Tuning a minibinder against the LOXL2 SRCR domain

The target was an SRCR domain of human lysyl oxidase homolog 2. Its binding site was a helix with exposed hydrophobic side chains, plus neighbouring loops, bordered by lysines and arginines.

Target sequence: IRAILSTYRKRTPVMEGYVEVKEGKTWKQICDKHWTAKNSRVVCGMFGFPGERTYNTKVYKMFASRRKQRYWPFSMDCTGTEAHISSCKLGPQVSLDPMKNVTCENGLPAVVSCV

Starting binder, 90 residues: SKKEIEEVREKFMGEVLPPYLKQIKSEEIREDIEILLSLTLEFSVSDPEAFLIARAMFLDILKDNFSEEETREIMKELDKAVAILIRRAQ

Structure prediction before any mutation:
Amino acid sequence: IRAILSTYRKRTPVMEGYVEVKEGKTWKQICDKHWTAKNSRVVCGMFGFPGERTYNTKVYKMFASRRKQRYWPFSMDCTGTEAHISSCKLGPQVSLDPMKNVTCENGLPAVVSCV
Amino acid sequence: SKKEIEEVREKFMGEVLPPYLKQIKSEEIREDIEILLSLTLEFSVSDPEAFLIARAMFLDILKDNFSEEETREIMKELDKAVAILIRRAQ
Repeated sequence: IRAILSTYRKRTPVMEGYVEVKEGKTWKQICDKHWTAKNSRVVCGMFGFPGERTYNTKVYKMFASRRKQRYWPFSMDCTGTEAHISSCKLGPQVSLDPMKNVTCENGLPAVVSCV
Repeated sequence: SKKEIEEVREKFMGEVLPPYLKQIKSEEIREDIEILLSLTLEFSVSDPEAFLIARAMFLDILKDNFSEEETREIMKELDKAVAILIRRAQ
């Protein structure tokens, strides 16, 4: 799978944003249920940043949730040492019906802030 | 209320933003400006800490896409709109 960080900024290198992954033709967000700091470390590392920071991301997650959204059906279970999020094991499903309108019920899109 | 927030948002979208948005070629950037406006107005009456963060993000996207003067003009109109919502919420 391929991954990017998406953001509202156009001119600076993207250092924070919501995670999107592509499998097939569509980009999908990852639900933040079961998201860990180890997952954030892997995402920031794969884009060349030395690490991640803890940050109040509520507003950024609300921003990401207002864009037209499709969710990846699985959570990610990274150890923190993977070079790319595609190397992480899959965690629990966030929806019982992964073939239809996958939702992030009681959660928001996963957001990272890299340093 | 939600109705009042939507009325203020619609007026801002229809009366303030059009001259500035016409120079933005990316539909994605225009959509992001609209989302950040909506969040800023919604948080202005519900969550002061979130409001300050949303306002800063709105300012950031304006700085990326408009001149310093245009950004100041838009932000002046935003602050007027926020004041209306805060007054009506009392």

All structures and binding outcomes here were computational predictions, not measurements.

Binder helices 2 and 3 initially covered target Y8, V59, Y60, M62 and F63, while acidic side chains paired with target R9, K58, R66 and R67. Each variant was built on and compared with the best design so far, the incumbent. All mutations were in the binder.

The first variant combined S26D and D32N. Binder S26 had no stable contact, while D32 lay against target F63 and formed a salt bridge with R67. The pair was predicted to strengthen binding and became the incumbent. D26 now paired with target K10, and N32 hydrogen bonded to target R67 and the Y8 backbone. Binder E31 also picked up target R67. Either mutation could have supplied the benefit.

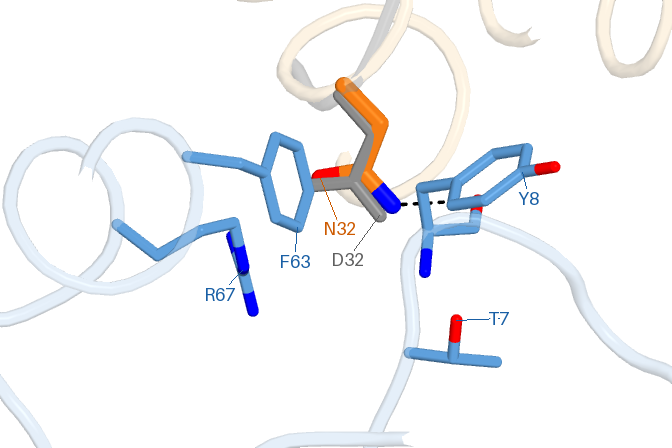
D32N, with the old side chain gray, the new one orange, and target T7, Y8, F63 and R67 blue. In every panel, a dashed line is a polar contact in that particular model; a bond that most other predictions lack is treated as absent in the text.

L39E replaced a leucine touching target M62, F63 and R66. Predicted binding hardly moved, so the leucine stayed. Glutamate still rested on target M62 and F63 and added a hydrogen bond to the F63 backbone, perhaps offsetting the cost of a charge there.

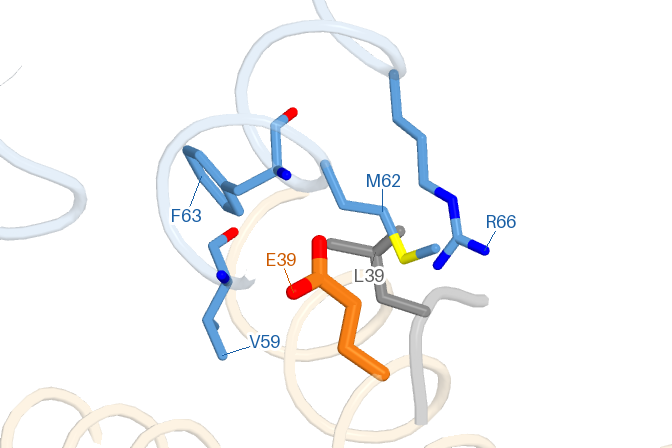
L39E beside target V59, M62, F63 and R66.

Next came E28D, N32E and D64E. Binder E28 had paired with target K10 and R67, N32 had touched target Y8, F63 and R67, and D64 had paired with target R9. This variant was expected to be a weaker binder and was dropped. E32 bridged to target R67, but D28 lost its partners, E64 merely leaned on target K10, and binder D26 and E31 lost their salt bridges. Side-chain length may have mattered even where charge was conserved.

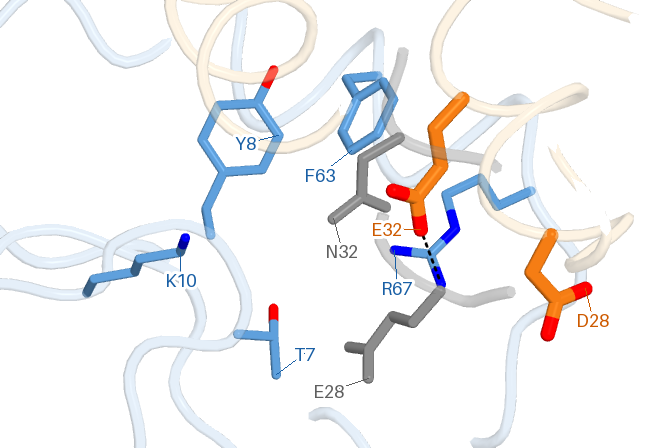
N32E and E28D near target T7, Y8, K10, F63 and R67.

A50V enlarged an alanine that only grazed target V59. It was predicted to weaken binding and was discarded. Valine reached target V59 and M62, but binder F43 lost target K58 and V59, and binder D47 lost its salt bridge. The added bulk probably displaced useful neighbours.

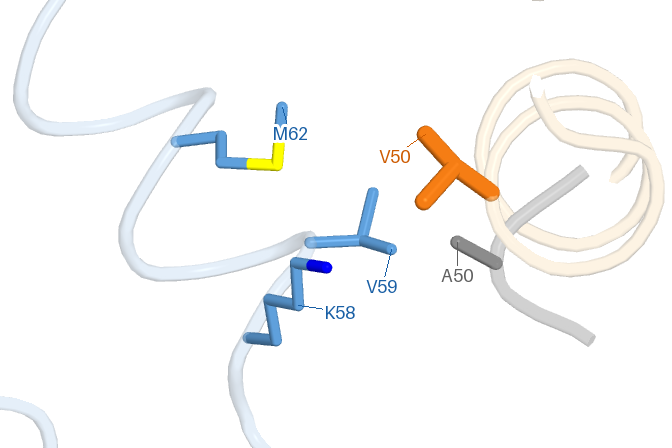
A50V with target K58, V59 and M62.

E31D and N32Q altered two partners of target R67, with N32 also contacting target F63 and the Y8 backbone. The prediction was weaker binding, and neither was kept. D31 retained its salt bridge, but Q32 packed without hydrogen bonding. Binder D26, E28 and I29 also lost interactions with target K10, a plausible source of the penalty.

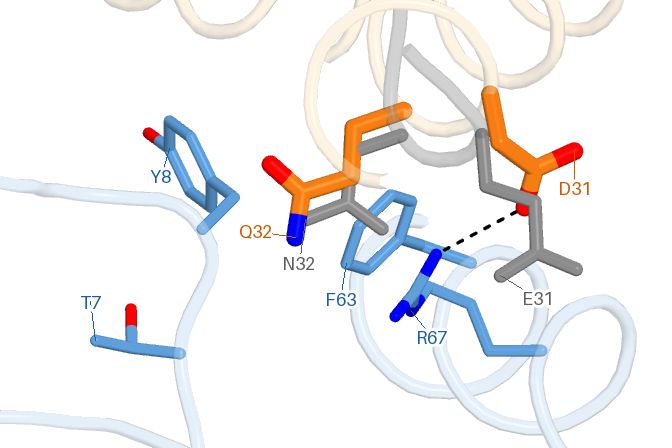
N32Q and E31D alongside target T7, Y8, F63 and R67.

A50S returned to the alanine at the edge of target V59. Expected binding was about the same, leaving the incumbent in place. Serine only brushed target K58 and V59, and was presumably small enough to avoid the crowding suggested by valine.

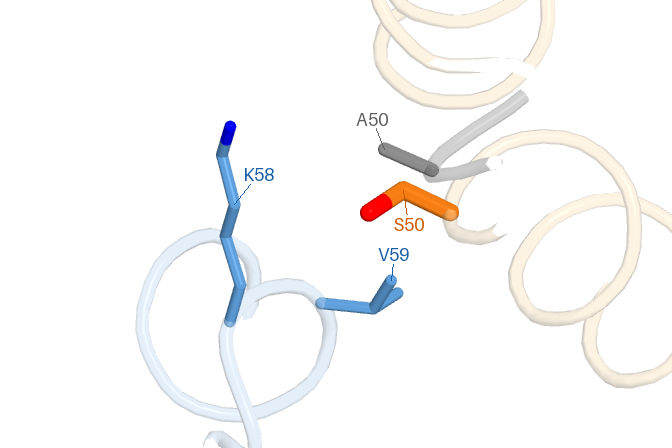
A50S next to target K58 and V59.

K2N, E4D and L78A changed residues in binder helices 1 and 4, none in lasting contact with the target. Together they were predicted to strengthen binding slightly and were carried forward. The replacements also stayed off the target, so contacts did not explain the gain.

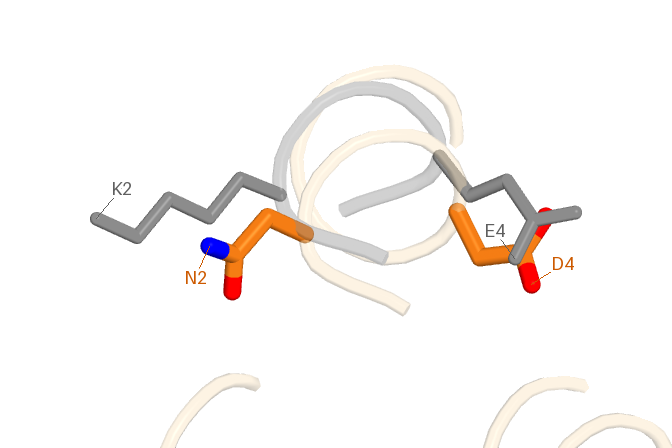
K2N and E4D, with no target residue close enough to draw.

D26Q, E42Q and I53F replaced the acids paired with target K10 and R66 and an isoleucine resting on target V59. With no appreciable change in predicted binding, they were left behind. Q26 lost contact, Q42 hydrogen bonded to target R66, and F53 covered target Y55 and V59. Extra packing may have balanced the lost charge pairs.

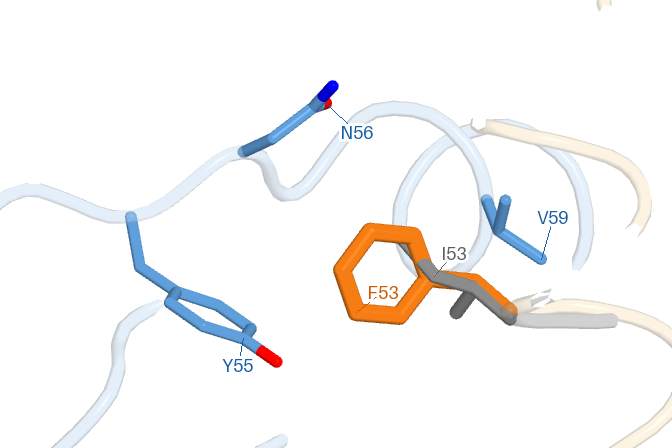
I53F among target Y55, N56 and V59.

Another variant carried E28Y, N32V and F43W. Binder E28 had bridged target K10 and R67, N32 had met target Y8, F63 and R67, and F43 had covered target K58 and V59. It was expected to be a weaker binder and was set aside. Y28 found the backbone of target T7 and W43 added target M62, but the salt bridges from binder positions 26 and 28 vanished, as did the hydrogen bonds from 32. Those polar losses likely outweighed the additions.

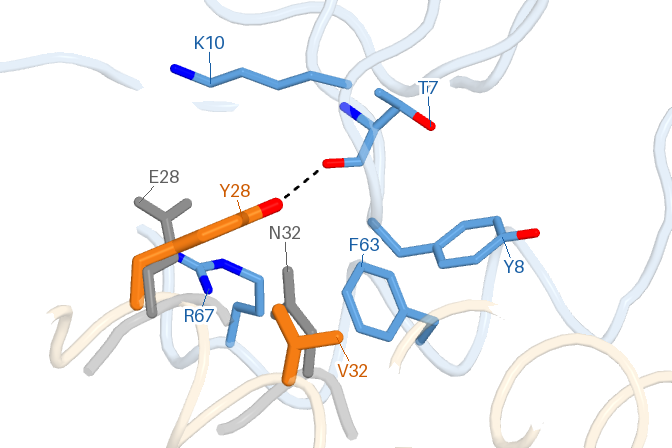
N32V and E28Y facing target T7, Y8, K10, F63 and R67.

N32I and A54M replaced the asparagine bonded to target Y8 and R67 and an alanine just reaching target V59. Binding was predicted to hold level, and the incumbent stood. I32 nestled against target K10, F63 and R67, and M54 against target V59, so nonpolar contact may have substituted for hydrogen bonds.

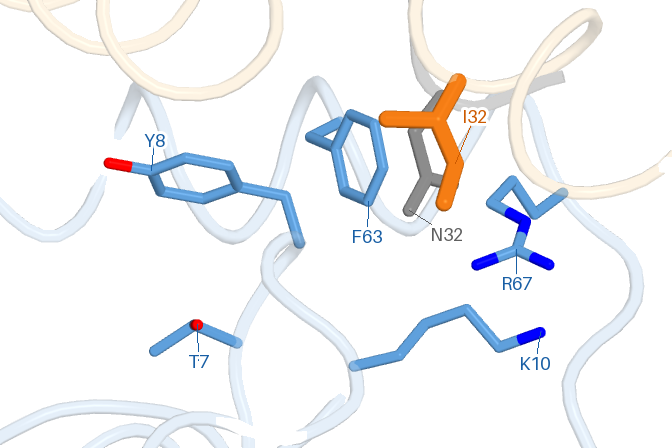
N32I with target T7, Y8, K10, F63 and R67.

L52R and L59E put opposite charges in place of two helix 3 leucines that had no persistent target contact. The variant was expected to bind about equally well and was not adopted. Neither new residue engaged the target, though binder E49 gained a hydrogen bond to target N56.

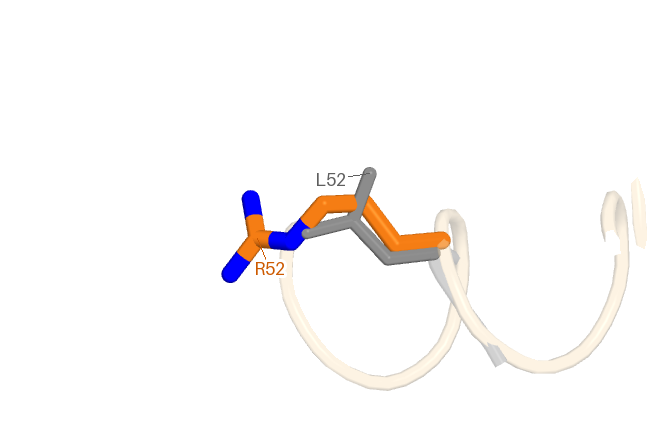
L52R, without any target residue near enough to show.

I35W and M57Q changed an isoleucine lying on target F63, R66 and R67 and a methionine lying on target Y8, V59 and Y60. They were predicted to weaken binding severely and were rejected. No reliable bound arrangement emerged, so there were no new contacts to inspect. Tryptophan might have been too bulky, or glutamine too polar for that hydrophobic patch, but the two were never separated.

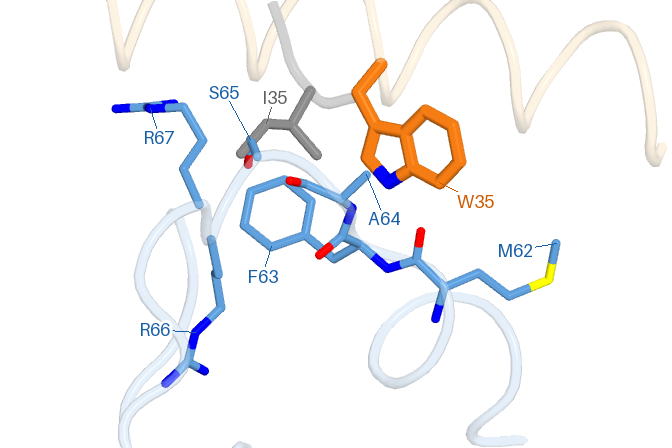
I35W and target M62, F63, A64, S65, R66 and R67.

A56E, F66Y and K80R involved binder positions with no regular target partner. The result was expected to be a slightly stronger binder and took over as incumbent. The new residues made no steady contacts either. Binder F43 gained packing against target M62, but how that related to the mutations was unclear.

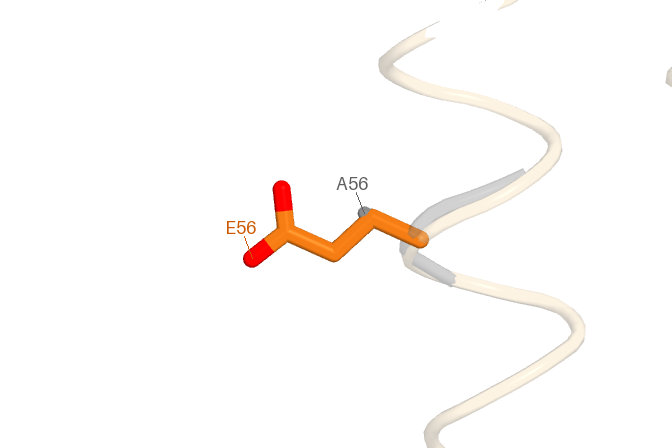
A56E, with no target residue within drawing range.

N32Y alone replaced the asparagine contacting target Y8, F63 and R67. Predicted binding was essentially unchanged, and asparagine remained. Tyrosine lost the backbone hydrogen bond but kept one to target R67 and spread across target Y8, K10 and F63. The backbone bond therefore looked replaceable.

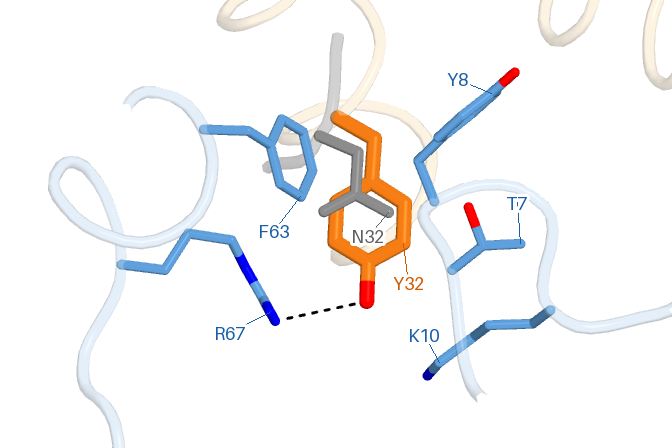
N32Y amid target T7, Y8, K10, F63 and R67.

I29V, S38Y and I53Q followed. Binder I29 had touched target K10, S38 had skimmed target R66, and I53 had rested on target N56 and V59. The set was predicted neither to strengthen nor to weaken binding, and was not retained. V29 kept its contact, Q53 hydrogen bonded to target Y55 while staying on V59, and Y38 lay against target R66. That arginine lost its salt bridge to binder E42, possibly cancelling any gain.

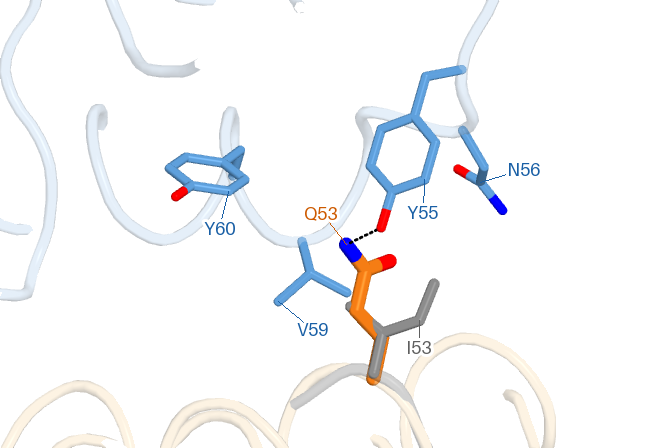
I53Q near target Y55, N56, V59 and Y60.

E10D, D26S and I53E changed, respectively, a residue off the interface, a partner of target K10, and the isoleucine on target N56 and V59. Expected binding stayed similar, so the incumbent held. S26 gave up the salt bridge, while E53 hydrogen bonded to target T57 and still touched V59. Position 53 seemed tolerant, perhaps because every replacement preserved that valine contact.

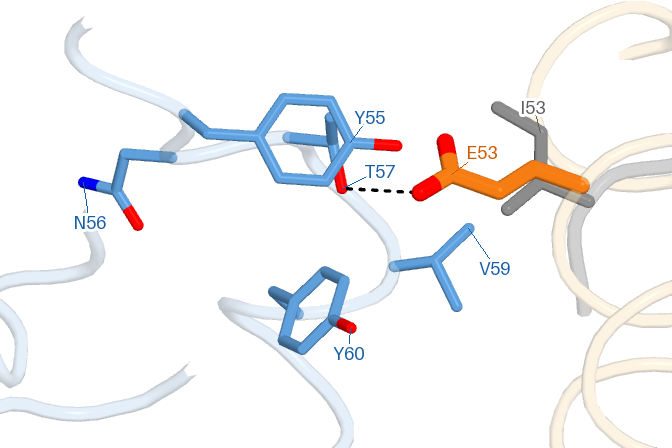
I53E beside target Y55, N56, T57, V59 and Y60.

L59E was then made alone, at a binder leucine that still had no stable target contact. It was predicted to strengthen binding and was kept. The glutamate did not engage the target, but binder E49 and A54 settled against target N56 and V59, respectively. Added negative charge may have suited this basic site. Earlier, L52R could have cancelled that effect, although the background sequence also differed.

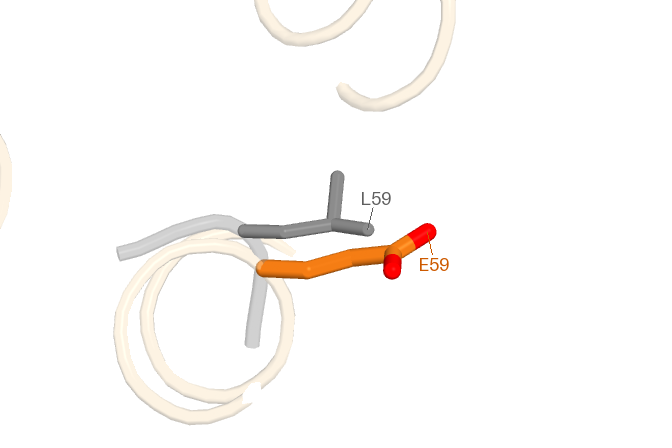
L59E, with no target residue close enough to appear.

That variant was the best overall and was expected to be a far stronger binder than the start. It carried K2N, E4D, S26D, D32N, A56E, L59E, F66Y, L78A and K80R.

Final sequence: SNKDIEEVREKFMGEVLPPYLKQIKDEEIRENIEILLSLTLEFSVSDPEAFLIAREMFEDILKDNYSEEETREIMKEADRAVAILIRRAQ

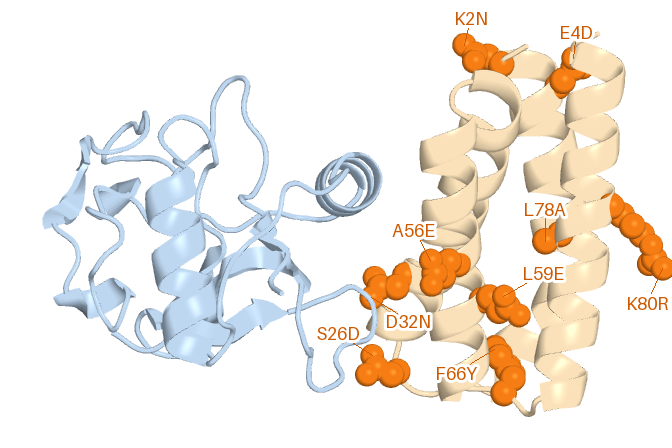
The final complex, with the target pale blue, the binder pale orange, and side chains differing from the start as orange spheres.

Overall, the predictions favored a hydrophobic centre with an acidic rim. In the centre, binder I35, L36 and L39 covered target F63, binder F43, I53, A54 and M57 surrounded target V59, and binder L36, M57 and I61 met target Y8. On the rim, binder D26 and E28 paired with target K10, E28 also with target R67, and binder E42, D47 and D64 with target R66, K58 and R9, respectively. Asparagine suited binder position 32, though tyrosine did as well, and position 53 accepted varied side chains. Position 50 was best kept small, and glutamate at binder position 59 helped without a steady contact.

The predictions argued against valine at position 50, and most strongly against combining a bulky residue at 35 with a polar one at 57. They also favored preserving the salt bridge from binder E28 to target K10: every variant seen to lose it was predicted to bind more weakly, although each carried several mutations.